# Designing a minibinder for chorismate mutase

The target is a chorismate mutase from Pseudomonadota, an enzyme that converts chorismate to prephenate.

Target sequence: MINAGEEVVSDVELTSLRQTIDELDEQLVILLARRFQVTEQVGRLKARQRWQAVDPEREARQRHRYLTLAGQHGLDQSLTLRIFRSIIDEVVRNHRAFIGE

The site is largely helical, running from target P56 to L67 and from Q77 to R96, with loop residues Q52, A53, V54 and D76 alongside. The binder is a 93-residue helical protein.

Starting binder: SEEEREEQIKDANGYVQRTIDYHAELLEIVKNKFAAAGNSEEKRKAARDELRMDYKDFLKDKEEIEKEEGVDPKLLKALDELKAEFEEVIAAN

Backbone model:
């Protein structure tokens, strides 16, 4: 059984870790929002210039880059690939919507 | 117009190629995890669980792609080959 003093210290540690997670979550949302704003600009530029929506060489370079970053920062590469697939699929969906208008 | 339809088919085949590349990379990463795990039962179990999840997601994507019209037959064959590769890795581990 945890003594009352040990339980209070454990609660403080948990609260501090959760506060750190909350701050990181805010940063993640801010960065994602900025990324989608930039890719929206790219999509509208492609539509104006009548460039192809799909660029396989660029996509391969992006994949290599973020897998390299994952390795450098100790993030699991499979997880990183899954996260970026979700992001990129949404970007491509948005770009196709610009072409349809 | 026929030009818009042809562009939509080209974009759809681009998506299929990207999907193939994505799942092939996931399979390669998990194969490397098995190699790195050695005799660690904990790491091997984690890699098996990941592989099974990846395979399920791959089959879902493959099924959706097979419902699409205009998919390049070479890409459909590549999906079948990737399916076989997944199944070989599952059987081996």
């Amino acid at each position: 059984m945890i003594n009352a003093g040990e339980e209070v210290v454990s609660d403080v540690e948990l609260t501090s870790l959760r506060q750190t997670i909350d701050e990181l979550d805010e940063q993640l949302v801010i960065l994602l929002a900025r990324r989608f704003q930039v890719t929206e600009q790219v999509g509208r530029l492609k539509a104006r210039q009548r460039w192809q929506a799909v660029d396989p060489e660029r996509e391969a370079r992006q994949r290599h880059r973020y897998l390299t970053l994952a390795g450098q920062h100790g993030l699991d590469q499979s997880l990183t690939l899954r996260i970026f697939r979700s992001i990129i699929d949404e970007v491509v969906r948005n770009h196709r919507a610009f072409i349809g208008e | 117009s026929e030009e818009e339809r042809e562009e939509q088919i080209k974009d759809a085949n681009g998506y299929v190629q990207r999907t193939i590349d994505y799942h092939a990379e996931l399979l390669e990463i998990v194969k490397n995890k098995f190699a790195a795990a050695g005799n660690s039962e904990e790491k091997r179990k984690a890699a098996r669980d990941e592989l099974r999840m990846d395979y399920k997601d791959f089959l879902k994507d493959k099924e959706e792609i097979e419902k699409e019209e205009g998919v390049d037959p070479k890409l459909l064959k590549a999906l079948d080959e990737l399916k076989a590769e997944f199944e070989e890795v599952i059987a081996a581990n």

All structures and outcomes here come from computer models, so every binding effect is a prediction and none is a measurement. Mutations always refer to the binder.

## 1. R18K/E25P/D61Y

Binder R18 pairs with target D89, binder E25 lies against target R63, L67 and L81, and binder D61 pairs with target R85. What happens when all three change?

Result: The variant scores below the starting design and cannot be placed reliably on the target. Proline may disrupt the first helix, and tyrosine cannot form a salt bridge.

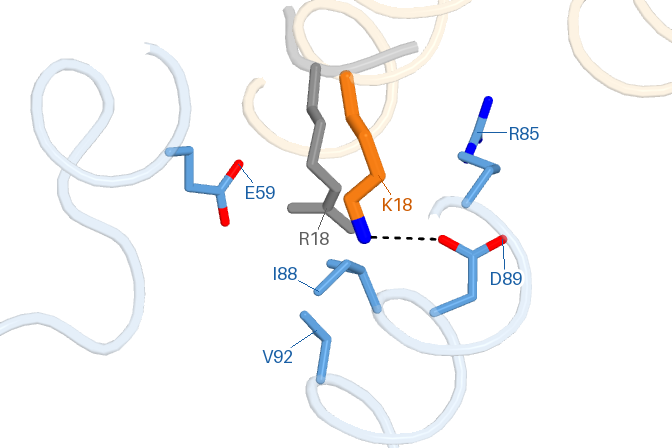
R18K near target E59, D89 and V92, with old side chains gray, new ones orange and target residues blue. In every panel, a dashed line is a polar contact in that particular model; a bond that most other predictions lack is treated as absent in the text.

## 2. D11V/H23D

Binder D11 hydrogen-bonds with target R96, while binder H23 grazes target R85. How do valine and aspartate fare?

Result: They score below the starting design. Binder D23 pairs with target R85, but binder Y15 loses its bond there, and V11 only rests against target R96 and I99. The lost hydrogen bonds may outweigh the gains.

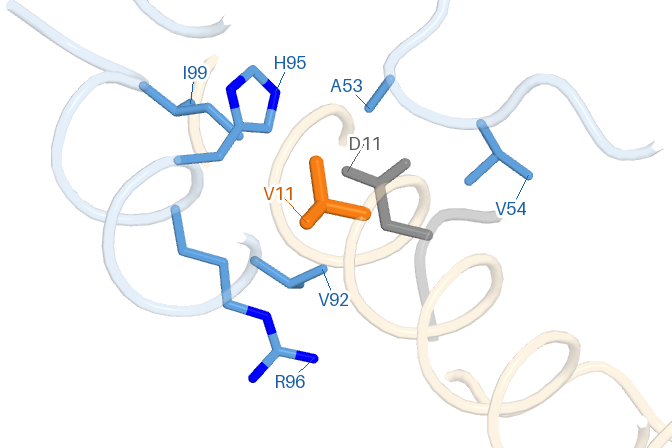
D11V near target R96 and I99.

## 3. R18A/D21S

Besides its salt bridge, binder R18 contacts target E59 and V92; binder D21 skims target R63. What does shortening both do?

Result: The variant scores level with the starting design, which stays the running best. Both new residues make only faint contact, while binder D11 gains hydrogen bonds to target Q52, A53 and V54. The arginine appears dispensable.

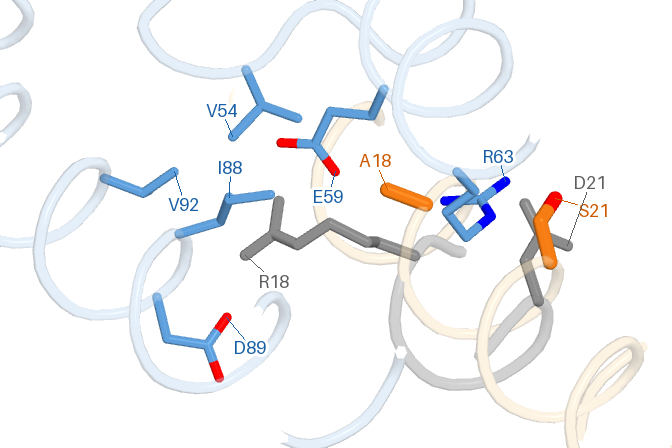
R18A/D21S near target E59, R63 and D89.

## 4. R18T/E28I

Binder R18 reaches target E59, D89 and V92, whereas binder E28 has no lasting contact. How do two branched residues compare?

Result: This pair scores above the starting design and becomes the running best. Binder T18 nestles against target P56 and E59, and I28 makes no steady contact. Binder D11 and D21 gain salt bridges to target R96 and R63, respectively. A compact residue at 18 may let the helix settle better.

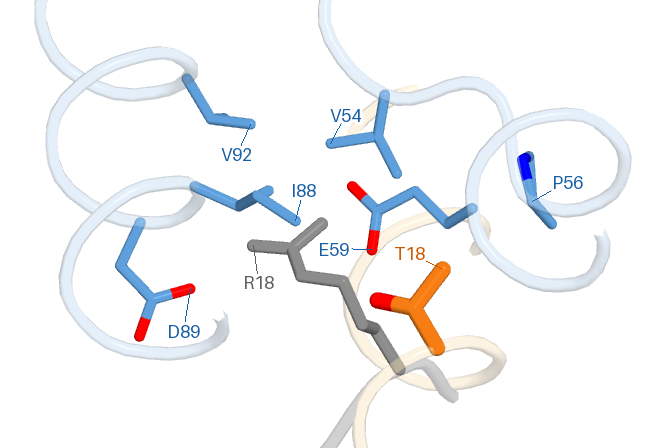
R18T near target P56 and E59.

## 5. D11Y/D21L

Binder D11 bonds to the target's Q52–V54 loop and R96, and binder D21 pairs with target R63. What if both lose their charge?

Result: The variant scores about even with the running best and is not kept. Both salt bridges go, but binder Y11 spreads over target A53, V54, V92, H95 and R96, hydrogen-bonding to H95. That broad contact may compensate.

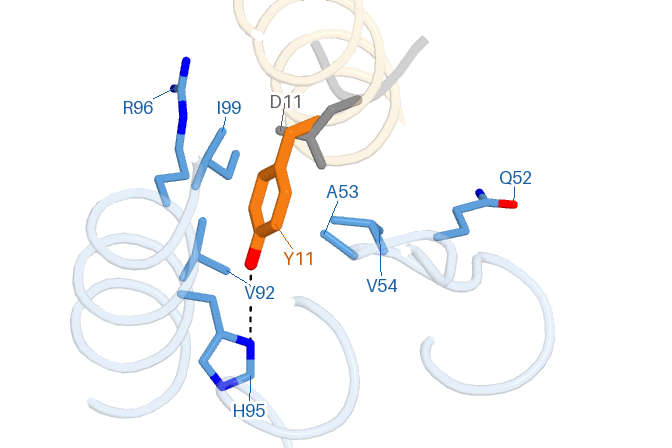
D11Y near target V54, H95 and R96.

## 6. L26M/K33D/D54S

Binder L26 sits against target S78 and L81, while binder K33 and D54 pair with target D76 and R82, respectively. How does replacing them play out?

Result: It scores below the running best. Binder M26 keeps leucine's contacts and adds target R82, but D33 and S54 disengage. Losing the salt bridges is the likely cost.

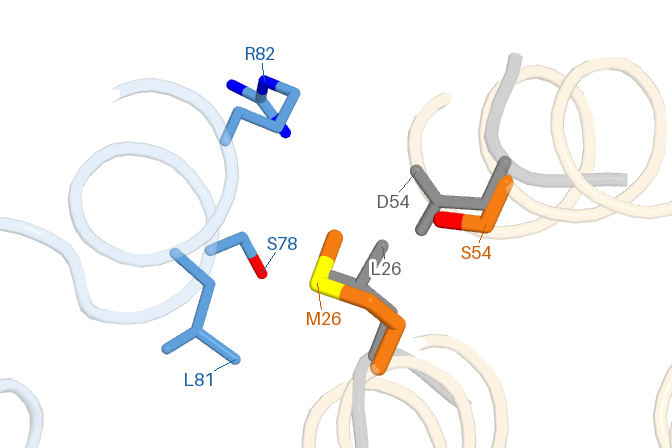
L26M/D54S near target S78, L81 and R82.

## 7. D21A/L26E

Binder D21 pairs with target R63, and binder L26 covers target S78 and L81. What follows from removing one acid and adding another?

Result: The score falls below the running best. Binder A21 loses the salt bridge, E26 retains only target L81, and binder E50 and D54 both let go of target R82. A charge probably fits poorly beside the target's leucine.

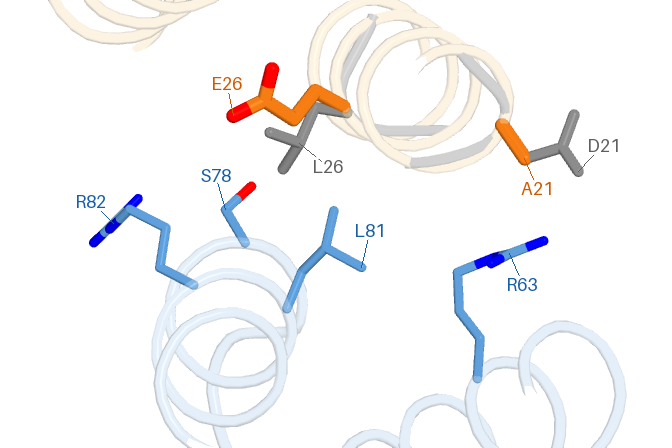
L26E/D21A near target R63, S78, L81 and R82.

## 8. G14N/A91K

Binder G14 just brushes target V54 and P56, and binder A91 has no stable contact. What do larger side chains do?

Result: Scoring above the running best, this variant replaces it. Binder N14 fits against target V54 and P56 and hydrogen-bonds to the V54 backbone. With binder K91 still unengaged, asparagine is the likelier contributor.

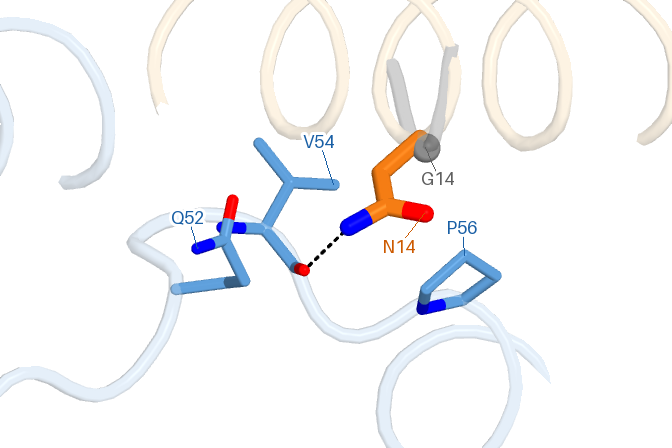
G14N near target V54 and P56.

## 9. F34L/K83E

Neither binder F34 nor K83 touches the target consistently. Does changing them matter?

Result: The variant scores on a par with the running best and is set aside. Neither replacement engages the target, which probably explains the tie.

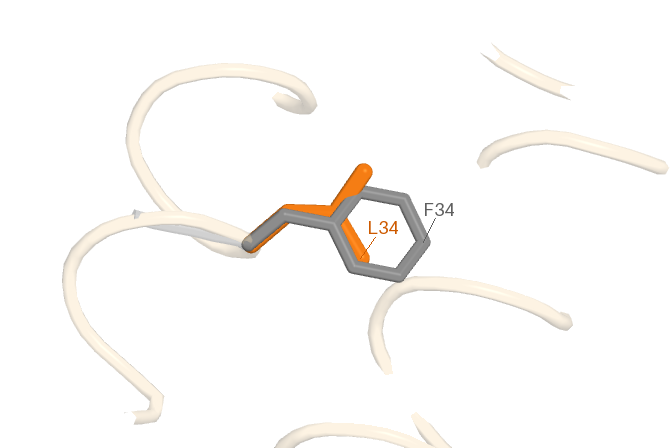
F34L, with no target residue close enough to draw.

## 10. E3G/H23Y

Binder E3 and H23 lightly touch target R50 and R85, respectively. How do glycine and tyrosine compare?

Result: They score much the same, so the running best stands. Binder G3 loses contact, Y23 stays marginal, and T19 gains a hydrogen bond to target R85. Both mutated positions seem peripheral.

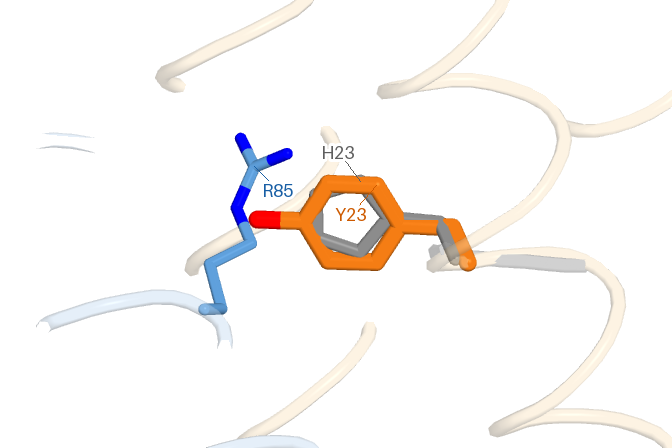
H23Y near target R85.

## 11. K33T/E50Q

Binder K33 pairs with target D76. Binder E50 bonds to target S78 and R82 but lies near the like-charged D76. What does neutralizing both do?

Result: The variant scores below the running best. Binder T33 disengages, Q50 keeps only faint contact, and D54 also loses target R82. Any relief of repulsion apparently cannot repay the lost salt bridges.

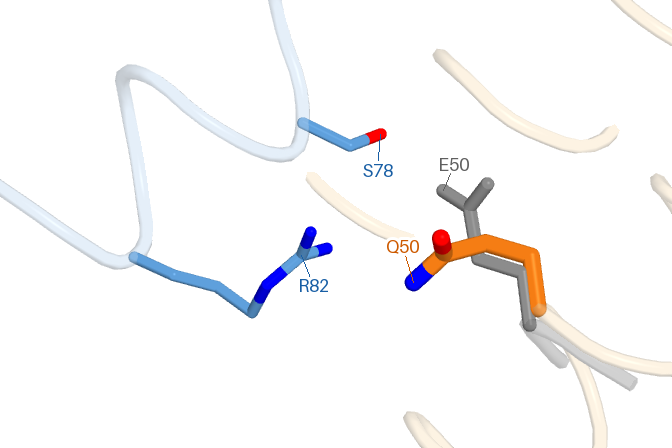
E50Q near target S78 and R82.

## 12. K10H/D11N/D21L

Binder K10 leans on target Q52, binder D11 bonds to target Q52, V54 and R96, and binder D21 now only skims target R63. How does this trio fare?

Result: It comes in below the running best. Binder H10 hydrogen-bonds to target Q52 and L21 remains marginal, but N11 loses aspartate's bonds without offering tyrosine's broad contact, a plausible cause.

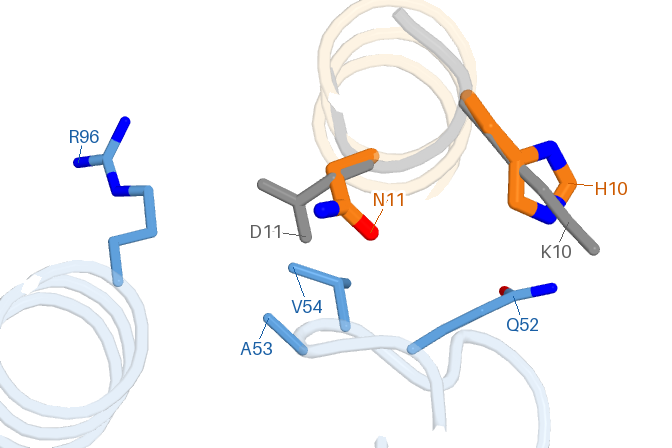
D11N/K10H near target Q52, V54 and R96.

## 13. K10N/K33M

Binder K10 and K33 contact target Q52 and D76, at opposite ends of the site. What happens without these lysines?

Result: The variant scores far below the running best, and its placement is uncertain. Methionine cannot pair with target D76, which may contribute, but there are no dependable contacts to explain the size of the drop.

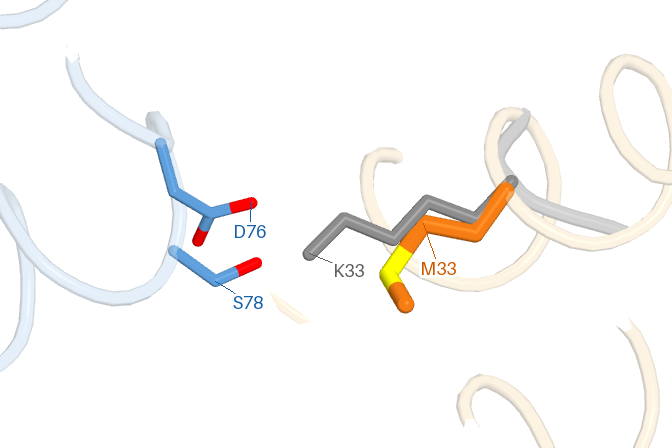
K33M near target D76 and S78, with the variant laid onto the earlier design's pose.

## 14. N14H/L26V/I29T

Binder N14 holds target V54 and P56, while binder L26 and I29 together cover target Q77, S78 and L81. What do these replacements bring?

Result: The score lands far below the running best. Binder H14 preserves asparagine's contacts, but V26 hardly reaches target L81, and T29 trades packing for a hydrogen bond to target S78. Binder E50 and M53 lose target R82. Thinner hydrophobic packing is the likely problem.

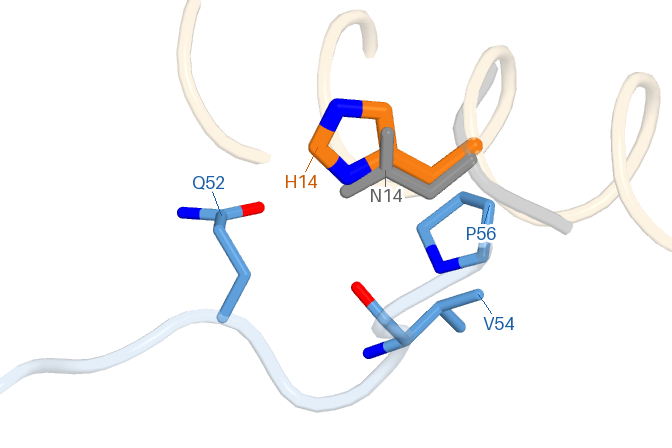
N14H near target V54 and P56.

## 15. Y15F/D21Q/E25W

Binder Y15 hydrogen-bonds to target R85 and D89, binder D21 grazes target R63, and binder E25 contacts target R63, L67 and L81. How does changing them turn out?

Result: This variant scores below the running best. Binder Q21 bonds to target R63, but F15 loses its hydrogen bonds and W25 misses target L81. Tryptophan may be too bulky here, though its effect is not isolated.

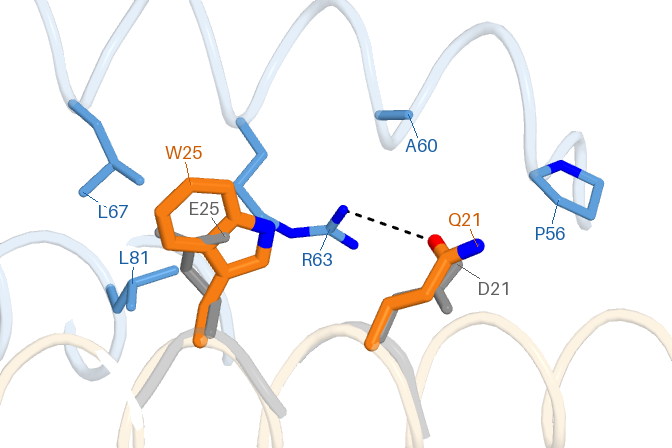
E25W/D21Q near target R63, L67 and L81.

## 16. D11N/I29N

Binder D11 bonds to target Q52, V54 and R96, and binder I29 rests on target Q77 and S78. How does asparagine serve at both?

Result: The pair scores below the running best. Binder N11 keeps only light contact, and N29, like threonine, swaps packing for a hydrogen bond to target S78. Either loss could be responsible.

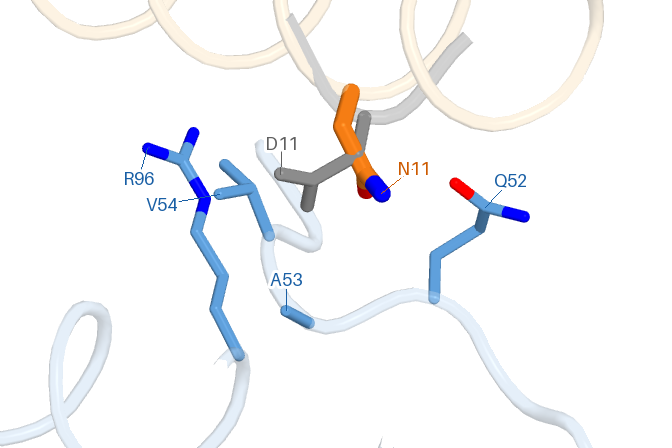
D11N near target Q52, V54 and R96.

## 17. Y15G/D21E/N39G

Binder Y15 bonds to target R85 and D89, binder D21 skims target R63, and binder loop residue N39 has no steady contact. What do two glycines and a longer acid do?

Result: The variant scores above the running best and takes its place. Binder E21 forms a salt bridge with target R63, plausibly through its extra reach, and binder D11 now also presses against target A53. Binder G15 only brushes target V54 and G39 stays clear, so tyrosine's bonds appear expendable in this combination.

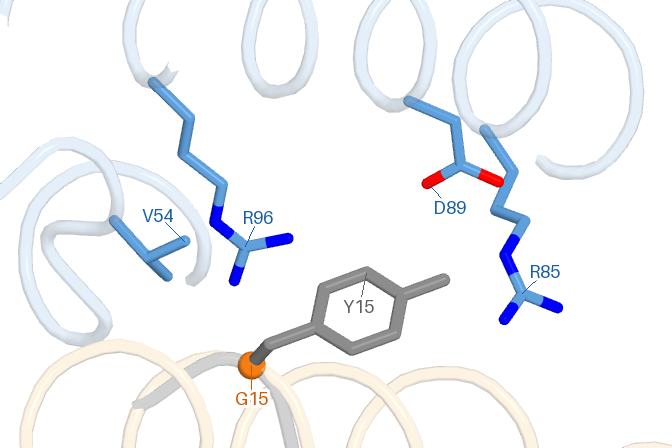
Y15G near target V54, R85 and D89.

## What does this target want from a binder?

Variant 17 is the overall best, carrying G14N, Y15G, T18 from R18T, D21E, E28I, N39G and A91K. It scores far above the start, with a confidently modelled interface.

Final binder: SEEEREEQIKDANNGVQTTIEYHAELLIIVKNKFAAAGGSEEKRKAARDELRMDYKDFLKDKEEIEKEEGVDPKLLKALDELKAEFEEVIKAN

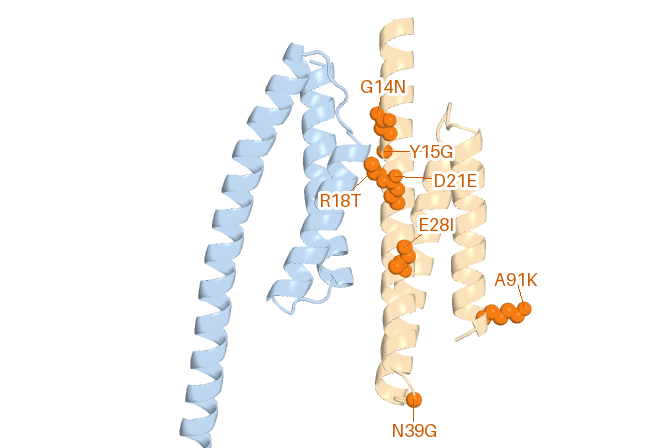
The final complex, with the target pale blue, the binder pale orange and side chains that differ from the start as orange spheres.

Mutations came in groups, so individual roles are inferred. The predictions favor acids facing the target's arginines: binder D11 at R96, E21 at R63, E50 and D54 at R82, and D61 at R85. Binder K33 supplies the opposite charge for target D76, and every variant replacing it scores lower.

They also favor hydrophobic bulk at binder L26 and I29, over target Q77, S78 and L81, with binder Y22 and E25 helping cover L81. Near target V54 and P56, they favor a backbone hydrogen-bond partner at binder 14 and a compact threonine at 18.

The predictions argue against small or polar residues at binder 26 and 29, asparagine at 11, proline or tryptophan at 25, and removing the charges that face target D76 and R82.